The starting design was a 116-residue nanobody (VHH) modelled against a CDC48 N-terminal subdomain domain-containing protein from Thermoproteaceae. All structures and changes in binding described here came from computation, and none was measured.

Target sequence, possibly one domain of the full protein: MSEGKPSESKPARKLLIPSFLTPSGIRPEEKRERRERRLRIRRRSDVDEGKAKMNPETMKELEIRDKVEVVLVGGGSRERRYVFTVIPSEDVPRNEVWCNEEEMRRLGVADNSIATVRAPRE

Starting design: EVQLVESGGGLVQAGGSLRLFCAASGFTVSYWSMAWLRQAPGKRREWVALITSSGSTKYADSVKDRFTISRDNAKNTVSLQMNSLKPEDTAIYFCARSLTKEPDLWGQGTQVTVSS

Modelled complex:
């Protein structure tokens, strides 16, 4: 007795799992995390106030276009968030963000400070 | 709001010239690499000309020596001078801002039609 099951049923319509179901049960669309990276701030005289220079590849990887948010944790674990107009520059190392020296001094941000860098919220 | 707006397109006879303009708002063109791309009917969008933030220029082989990209920092504009036009140059021309050799902003384009 040979009972071969035909297996040629065409799975032309595959079941699509709704995007809100995940193995953990957490819907991805309810929490959209901005891409971010911890970068070294360099205080530079060749960066104008209100501007920041960044490596173009880092900008692409973080989906940064025209503005960048720089987040610092100050004394007492308070976050300070600053938004700058970004200028792409190949001279900037990928692990750095270059900011105006006098502006950083006024904000109390030391050279070589580590900050979280990301695209600002819309 | 950052924006690019192309103008200067139109109908021109083969052998003629045309100058395209691109006005930028919301950002400074001299900080960026700026480019012209074009798309003929049924074809993929192709790179035409590039000007870097330092002012260096590059051209696709098909337009070299006929087209010139330039930038006017005072007017925050980029232009494309197109000479010795051929029917093969017929396309929608797009101005673009480029990051890592990929456009990250472009306008709606301007039609250039070259008749024989």
């Amino acid at each position: 007795m040979s009972e071969g099951k035909p297996s040629e049923s065409k799975p032309a319509r595959k079941l699509l799992i709704p995007s809100f179901l995940t193995p953990s049960g957490i819907r991805p669309e309810e929490k959209r995390e901005r891409r971010e990276r911890r970068l070294r701030i360099r205080r530079r005289s060749d960066v104008d106030e209100g501007k920041a220079k960044m490596n173009p590849e880092t900008m692409k990887e973080l989906e940064i276009r025209d503005k960048v948010e720089v987040v610092l944790v100050g004394g007492g674990s308070r976050e300070r968030r600053y938004v700058f107009t970004v200028i792409p520059s190949e001279d900037v190392p990928r692990n750095e963000v270059w900011c105006n020296e006098e502006e950083m001094r006024r904000l109390g941000v030391a050279d070589n400070s580590i900050a979280t860098v990301r695209a600002p919220r819309e | 709001e950052v924006q690019l707006v192309e103008s200067g397109g139109g109908l021109v006879q083969a052998g003629g010239s045309l100058r395209l303009f691109c006005a930028a708002s919301g950002f400074t063109v001299s900080y960026w690499s700026m480019a012209w791309l074009r798309q003929a009917p049924g074809k993929r969008r192709e790179w035409v000309a590039l000007i870097t933030s330092s002012g260096s220029t590059k051209y696709a082989d098909s337009v070299k020596d006929r087209f010139t990209i330039s930038r006017d920092n005072a007017k925050n504009t980029v232009s494309l001078q197109m000479n010795s036009l051929k029917p093969e140059d017929t396309a929608i021309y797009f101005c673009a801002r480029s990051l890592t050799k990929e456009p990250d902003l472009w306008g709606q384009g301007t039609q250039v039609t070259v008749s024989s």

Residues are numbered sequentially along each chain, without an antibody numbering scheme. The binder sat on the target through CDR1 and CDR3. In CDR1, Tyr31 rested on target Ile87 and Trp32 on target Pro88, both in a strand. In CDR3, Leu99 lay against Pro56, Met59 and Lys60 of a target helix, Thr100 touched Pro56, Glu57 and Lys60, and Glu102 formed a salt bridge with Lys60. At a target loop, binder Arg97 paired with Asp66 while lying near the like charge of Arg65, and binder Asp104 made a backbone hydrogen bond to Arg65.

Each trial mutated the reference, meaning the best design up to that point, and was compared with it.

## Trial 1: position 31

Predicted affinity following p.Tyr31Asp turned out higher. The small, acidic aspartate kept the tyrosine's contact with target Ile87, so that contact did not require an aromatic ring. The binder shifted, and its Leu99 gained packing against target Pro88. The benefit may have come from this reseating or from placing a negative charge near target Lys51, although no salt bridge was seen in this design. The variant became the reference.

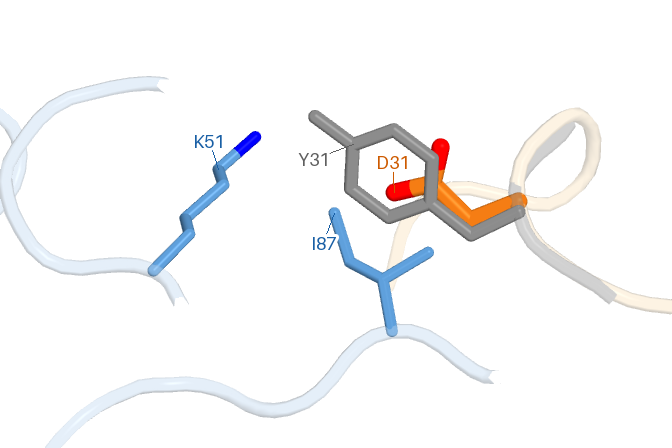
The site of p.Tyr31Asp with target Lys51 and Ile87, the old binder laid onto the new pose, showing the old side chain in gray, the new one in orange and target residues in blue. These views use one predicted model apiece and draw its polar contacts as dashes; the text follows the consensus of the predictions, so the two can differ.

## Trial 2: position 104

After p.Asp104Tyr, the binder was predicted to bind far more loosely. In the reference, this CDR3 aspartate only grazed target Arg65. The tyrosine packed against Arg65 and hydrogen bonded with it, including to the arginine's backbone, in a shifted pose. These added contacts did not explain the loss, though making room for the ring may have compromised the overall fit. Asp104 stayed.

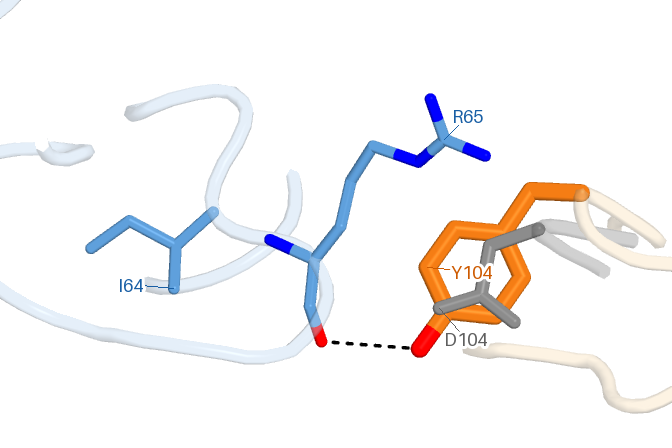
The site of p.Asp104Tyr with target Ile64 and Arg65, the old binder laid onto the new pose.

## Trial 3: position 31

In the prediction, p.Asp31Phe destabilized the complex with the target. Phenylalanine packed on target Ile87 as aspartate had, and the pose moved. The ring brought no new partner, while the negative charge near target Lys51 was gone, which may have been the cost. The reference kept Asp31.

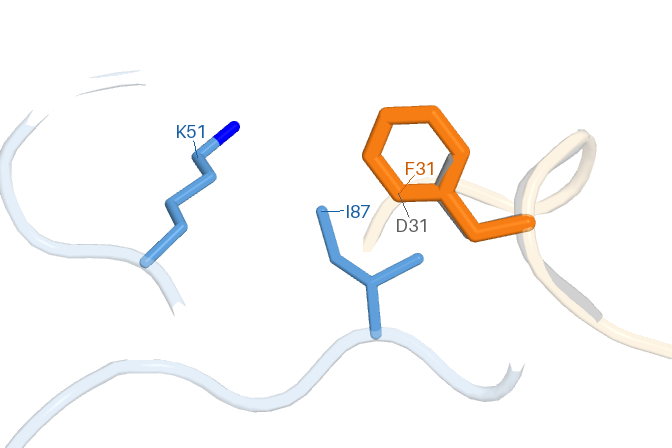
The site of p.Asp31Phe with target Lys51 and Ile87, the old binder laid onto the new pose.

## Trial 4: position 104

Computed affinity following p.Asp104Gln turned out higher. Both residues made only glancing contact with target Arg65, so the contacts offered no clear reason, although the binder did shift. Glutamine is polar, uncharged and a little longer than aspartate, and the result suggested that a nearby arginine did not make an acid the best choice here. Gln104 joined Asp31 in the new reference.

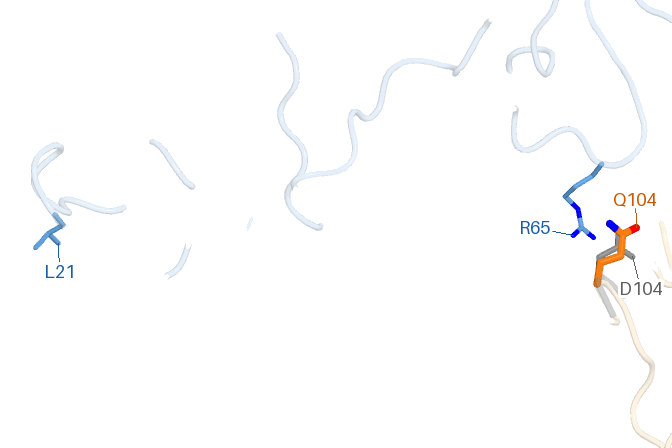
The site of p.Asp104Gln with target Leu21 and Arg65.

## Trial 5: position 30

After p.Ser30Arg, the binder was expected to bind far more loosely. Neither serine nor arginine at this CDR1 position held a steady contact with the target, leaving the drop unexplained by contacts. An indirect effect of the added positive charge on the loop was possible. The mutation was not adopted in this trial.

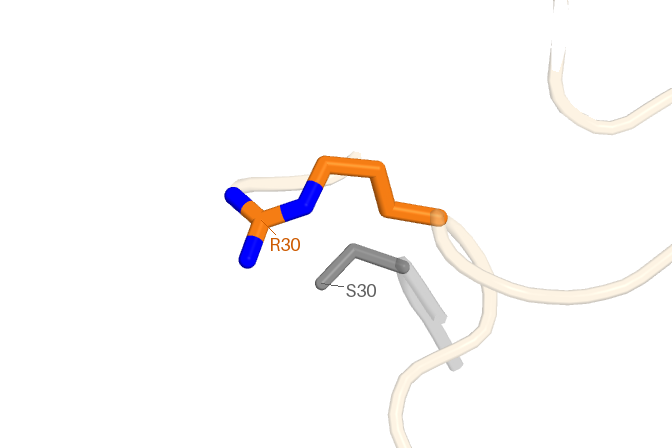
The site of p.Ser30Arg, with no target residue close enough to be drawn.

## Trial 6: positions 28, 30 and 98

Together, p.Thr28Glu + p.Ser30Arg + p.Ser98Met stabilized the modelled complex. Thr28 in CDR1 had lacked a steady partner, whereas Glu28 formed a salt bridge with target Lys51 in a shifted pose. In this design binder Asp31 also paired with Lys51. Position 30, and position 98 in CDR3, had no lasting target contact before or after.

The acids around Lys51 were a plausible source of the gain, but no single mutation could be credited. Arg30, very unfavorable alone, was evidently tolerated in this company. All three mutations entered the reference.

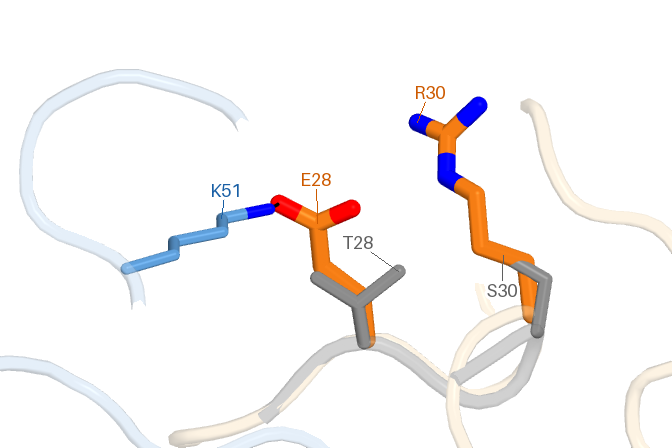
The sites of p.Thr28Glu + p.Ser30Arg with target Lys51, the old binder laid onto the new pose.

## Trial 7: positions 31, 99 and 100

Predicted affinity following p.Asp31Gly + p.Leu99Arg + p.Thr100Ile turned out far lower. The variant could not be placed reliably on the target, so its contacts were unknown. Glycine removed the side chain that had engaged target Lys51 and Ile87. Arginine put a positive charge where leucine had nestled among target Pro56, Met59, Lys60 and Pro88, and isoleucine removed the threonine hydroxyl beside the helix. Any of these could have contributed, and none was kept.

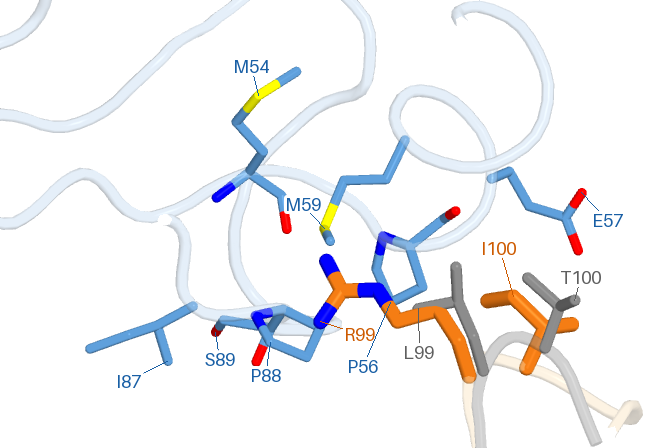
The sites of p.Leu99Arg + p.Thr100Ile with target Met54, Pro56, Glu57, Met59, Ile87, Pro88 and Ser89, the variant laid onto the earlier design's pose.

## Trial 8: position 99

After p.Leu99Gln, the binder was predicted to bind much more loosely. Leucine had spanned the target's helix and strand, touching Pro56, Met59, Lys60 and Pro88, and with glutamine no dependable pose emerged. The two side chains are similar in size, which pointed to polarity as the problem. Prolines, methionine and the carbon stem of a lysine offer an amide little in return for the water it loses on burial. Leu99 was retained.

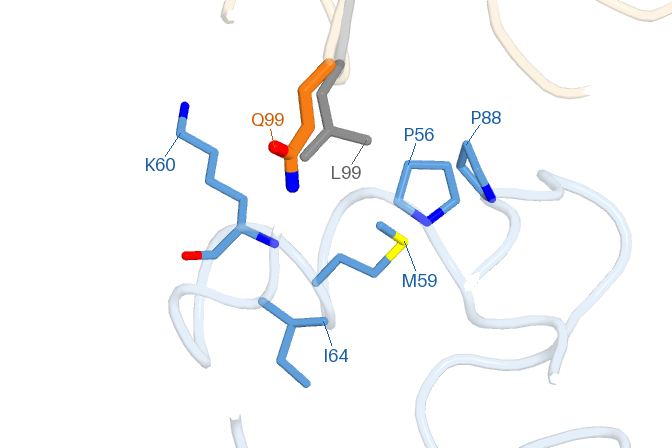
The site of p.Leu99Gln with target Pro56, Met59, Lys60, Ile64 and Pro88, the variant laid onto the earlier design's pose.

## Trial 9: position 31

The mutation p.Asp31Trp left the predicted stability of the complex about unchanged. Tryptophan gave up the salt bridge with target Lys51 but still packed on Ile87 as the pose adjusted. Its broad ring may have made up for the lost charge pair. Tyrosine and phenylalanine had both trailed aspartate in earlier backgrounds, so this was no sign of a general preference for aromatics, nor could size alone explain the position. Asp31 remained in the reference.

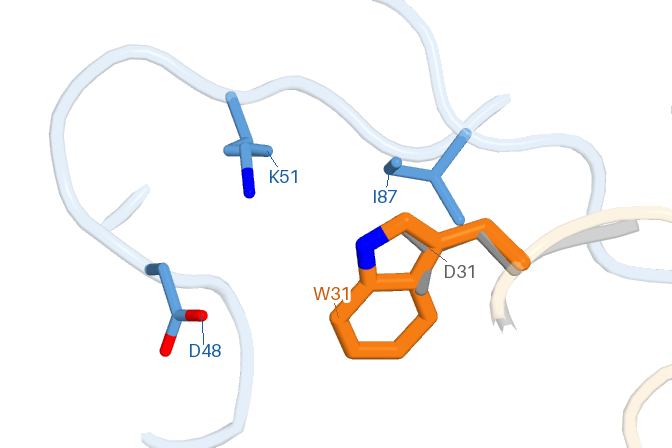
The site of p.Asp31Trp with target Asp48, Lys51 and Ile87.

## Trial 10: positions 28, 31 and 97

Modelled affinity following p.Glu28Ala + p.Asp31Gly + p.Arg97Ser turned out far lower. In the reference, Glu28 and Asp31 paired with target Lys51, and Arg97 with target Asp66. The small, neutral replacements could form none of these salt bridges, and the variant had no trustworthy placement. Losing charge pairs from both CDRs at once was a likely cause, though their shares could not be separated. The reference stood.

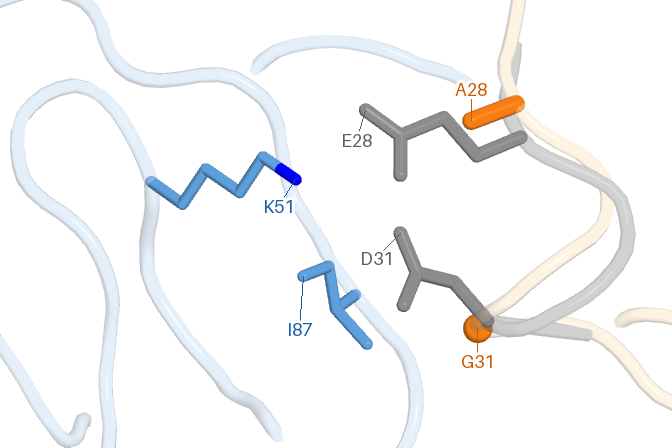
The sites of p.Glu28Ala + p.Asp31Gly with target Lys51 and Ile87, the variant laid onto the earlier design's pose.

## Trial 11: positions 31, 97 and 105

After p.Asp31Ile + p.Arg97Asp + p.Leu105Tyr, the binder was expected to bind far more weakly. Its position on the target became uncertain. Isoleucine could not replace the bridge to target Lys51, and aspartate at 97 put an acid where arginine had faced target Asp66, plausibly turning attraction into repulsion. Leu105 in CDR3 had made no steady target contact. The effect of each mutation stayed unresolved, and all were discarded.

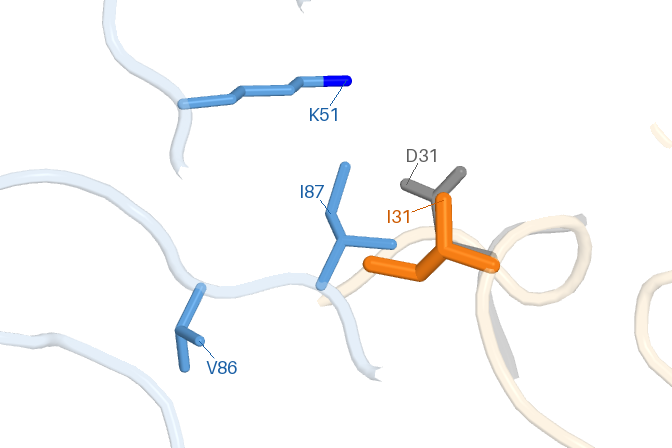
The site of p.Asp31Ile with target Lys51, Val86 and Ile87, the variant laid onto the earlier design's pose.

## Trial 12: positions 31, 32 and 100

The combination p.Asp31His + p.Trp32Tyr + p.Thr100Tyr strongly destabilized the computed complex. His31 kept the contact with target Ile87 but lost the bridge to Lys51, and Tyr32 took over tryptophan's packing on target Pro88. Tyr100 touched target Pro56, Glu57 and Lys60 as threonine had, adding a hydrogen bond to Glu57. The pose shifted, bringing binder Val2 against target Asp66.

As in trial 2, new contacts accompanied a poorer prediction. The lost bridge, the smaller ring at 32 or the bulk at 100 could each have mattered. The reference was unchanged.

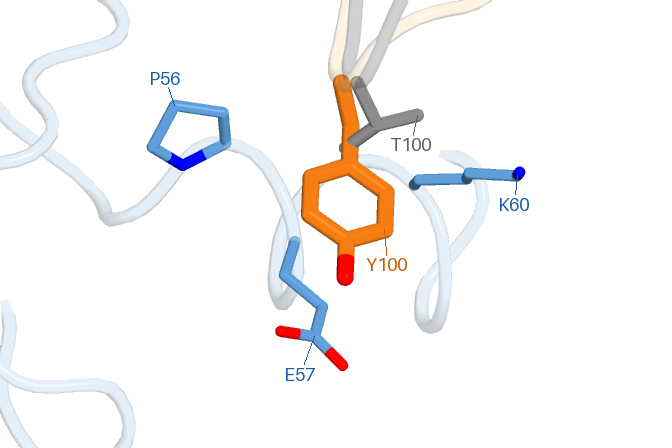
The site of p.Thr100Tyr with target Pro56, Glu57 and Lys60, the old binder laid onto the new pose.

## Trial 13: position 31

Predicted affinity following p.Asp31Lys turned out much lower. Aspartate had paired with target Lys51 and touched Ile87, while the lysine variant found no reliable pose. Since tryptophan had lost the same salt bridge at no clear cost, the likelier cause was the positive charge now facing Lys51. Asp31 was kept.

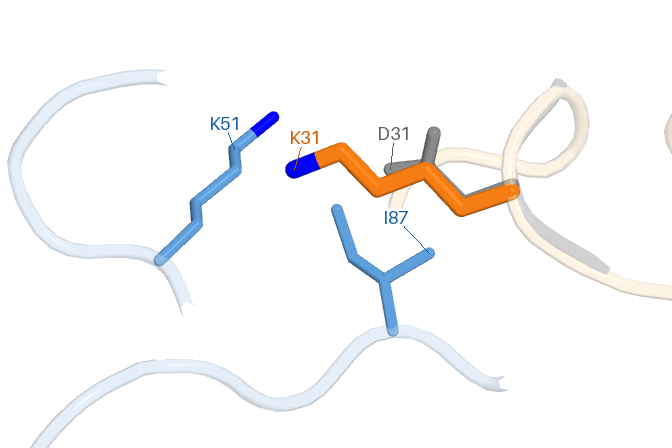
The site of p.Asp31Lys with target Lys51 and Ile87, the variant laid onto the earlier design's pose.

## Trial 14: position 104

After p.Gln104Leu, the binder was predicted to bind more loosely. Gln104 in the current reference made a backbone hydrogen bond to target Arg65, and leucine preserved it. However, the binder moved and its Thr100 lost contact with target Lys60. Taken with the aspartate and tyrosine results, this suggested that a flexible, neutral, polar side chain here helped seat the rest of CDR3. Gln104 stayed.

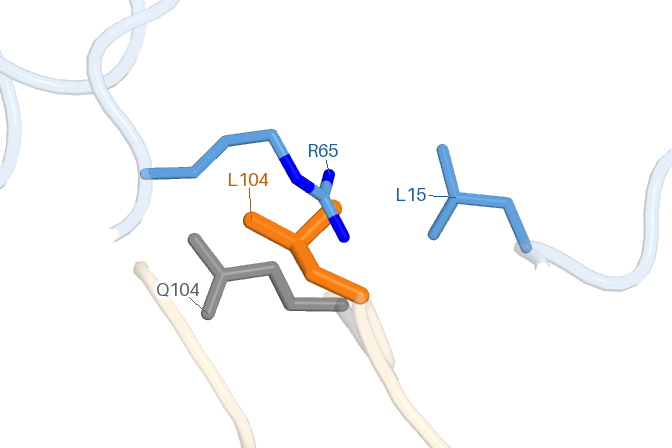
The site of p.Gln104Leu with target Leu15 and Arg65, the old binder laid onto the new pose.

## Trial 15: position 102

With p.Glu102Gln, the modelled complex was about as stable as before. Glutamate had formed a salt bridge with target Lys60, whereas glutamine held no steady contact in the shifted pose. The bridge therefore seemed to contribute little, as can happen when water competes for both charges. The reference kept Glu102.

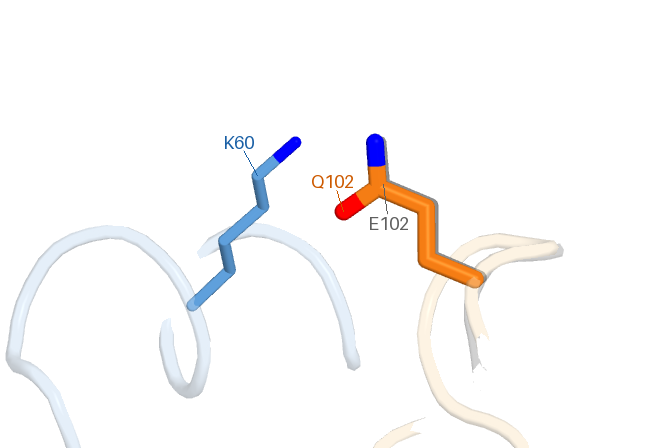
The site of p.Glu102Gln with target Lys60, the old binder laid onto the new pose.

## Trial 16: position 28

Computed affinity following p.Glu28Lys turned out lower. Glutamate had paired with target Lys51, but lysine found no lasting partner. The pose shifted, and binder Asp31 lost its own bridge to Lys51. This supported a role for Glu28, although removing an acid and adding a base could not be told apart. The mutation was dropped.

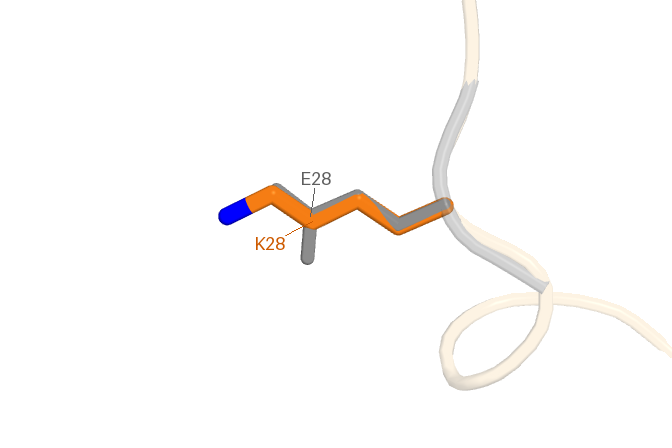
The site of p.Glu28Lys, the old binder laid onto the new pose, with no target residue close enough to be drawn.

## The final design

The best design was the one from trial 6, carrying p.Thr28Glu + p.Ser30Arg + p.Tyr31Asp + p.Ser98Met + p.Asp104Gln. It was predicted to bind far better than the starting design, and its interface was modelled with confidence.

Final sequence: EVQLVESGGGLVQAGGSLRLFCAASGFEVRDWSMAWLRQAPGKRREWVALITSSGSTKYADSVKDRFTISRDNAKNTVSLQMNSLKPEDTAIYFCARMLTKEPQLWGQGTQVTVSS

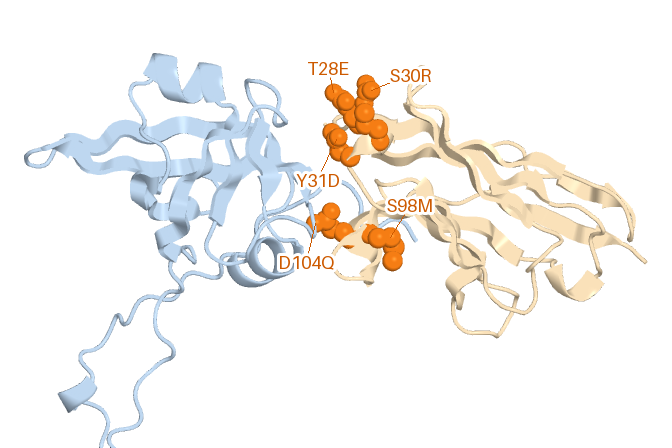
The whole final complex, with the target in pale blue, the binder in pale orange and the side chains that differ from the start as orange spheres.

## What the target wants from a binder

The predictions favored a hydrophobic center flanked by complementary charges. At the center, binder Leu99 packed among target Pro56, Met59, Lys60 and Pro88, and a polar replacement was very costly. In CDR1, the predictions favored acids at 28 and 31 facing target Lys51, with residue 31 also touching Ile87. Tryptophan was a comparable alternative at 31. Beside target Arg65, neutral, polar Gln104 did better than aspartate, leucine or tyrosine.

Binder Trp32 on target Pro88, Arg97 opposite Asp66 and the small Thr100 against the helix appeared worth keeping, though they were changed only in combinations. The charge of binder Glu102 seemed dispensable, and Arg30 and Met98 had no demonstrated benefit of their own.

The predictions argued against positive charge at 28 or 31, polar side chains at 99, a bulky ring at 104, and introducing Arg30 alone. They also gave no reason to pursue extra contacts for their own sake, since variants that gained contacts while shifting the pose could fare far worse.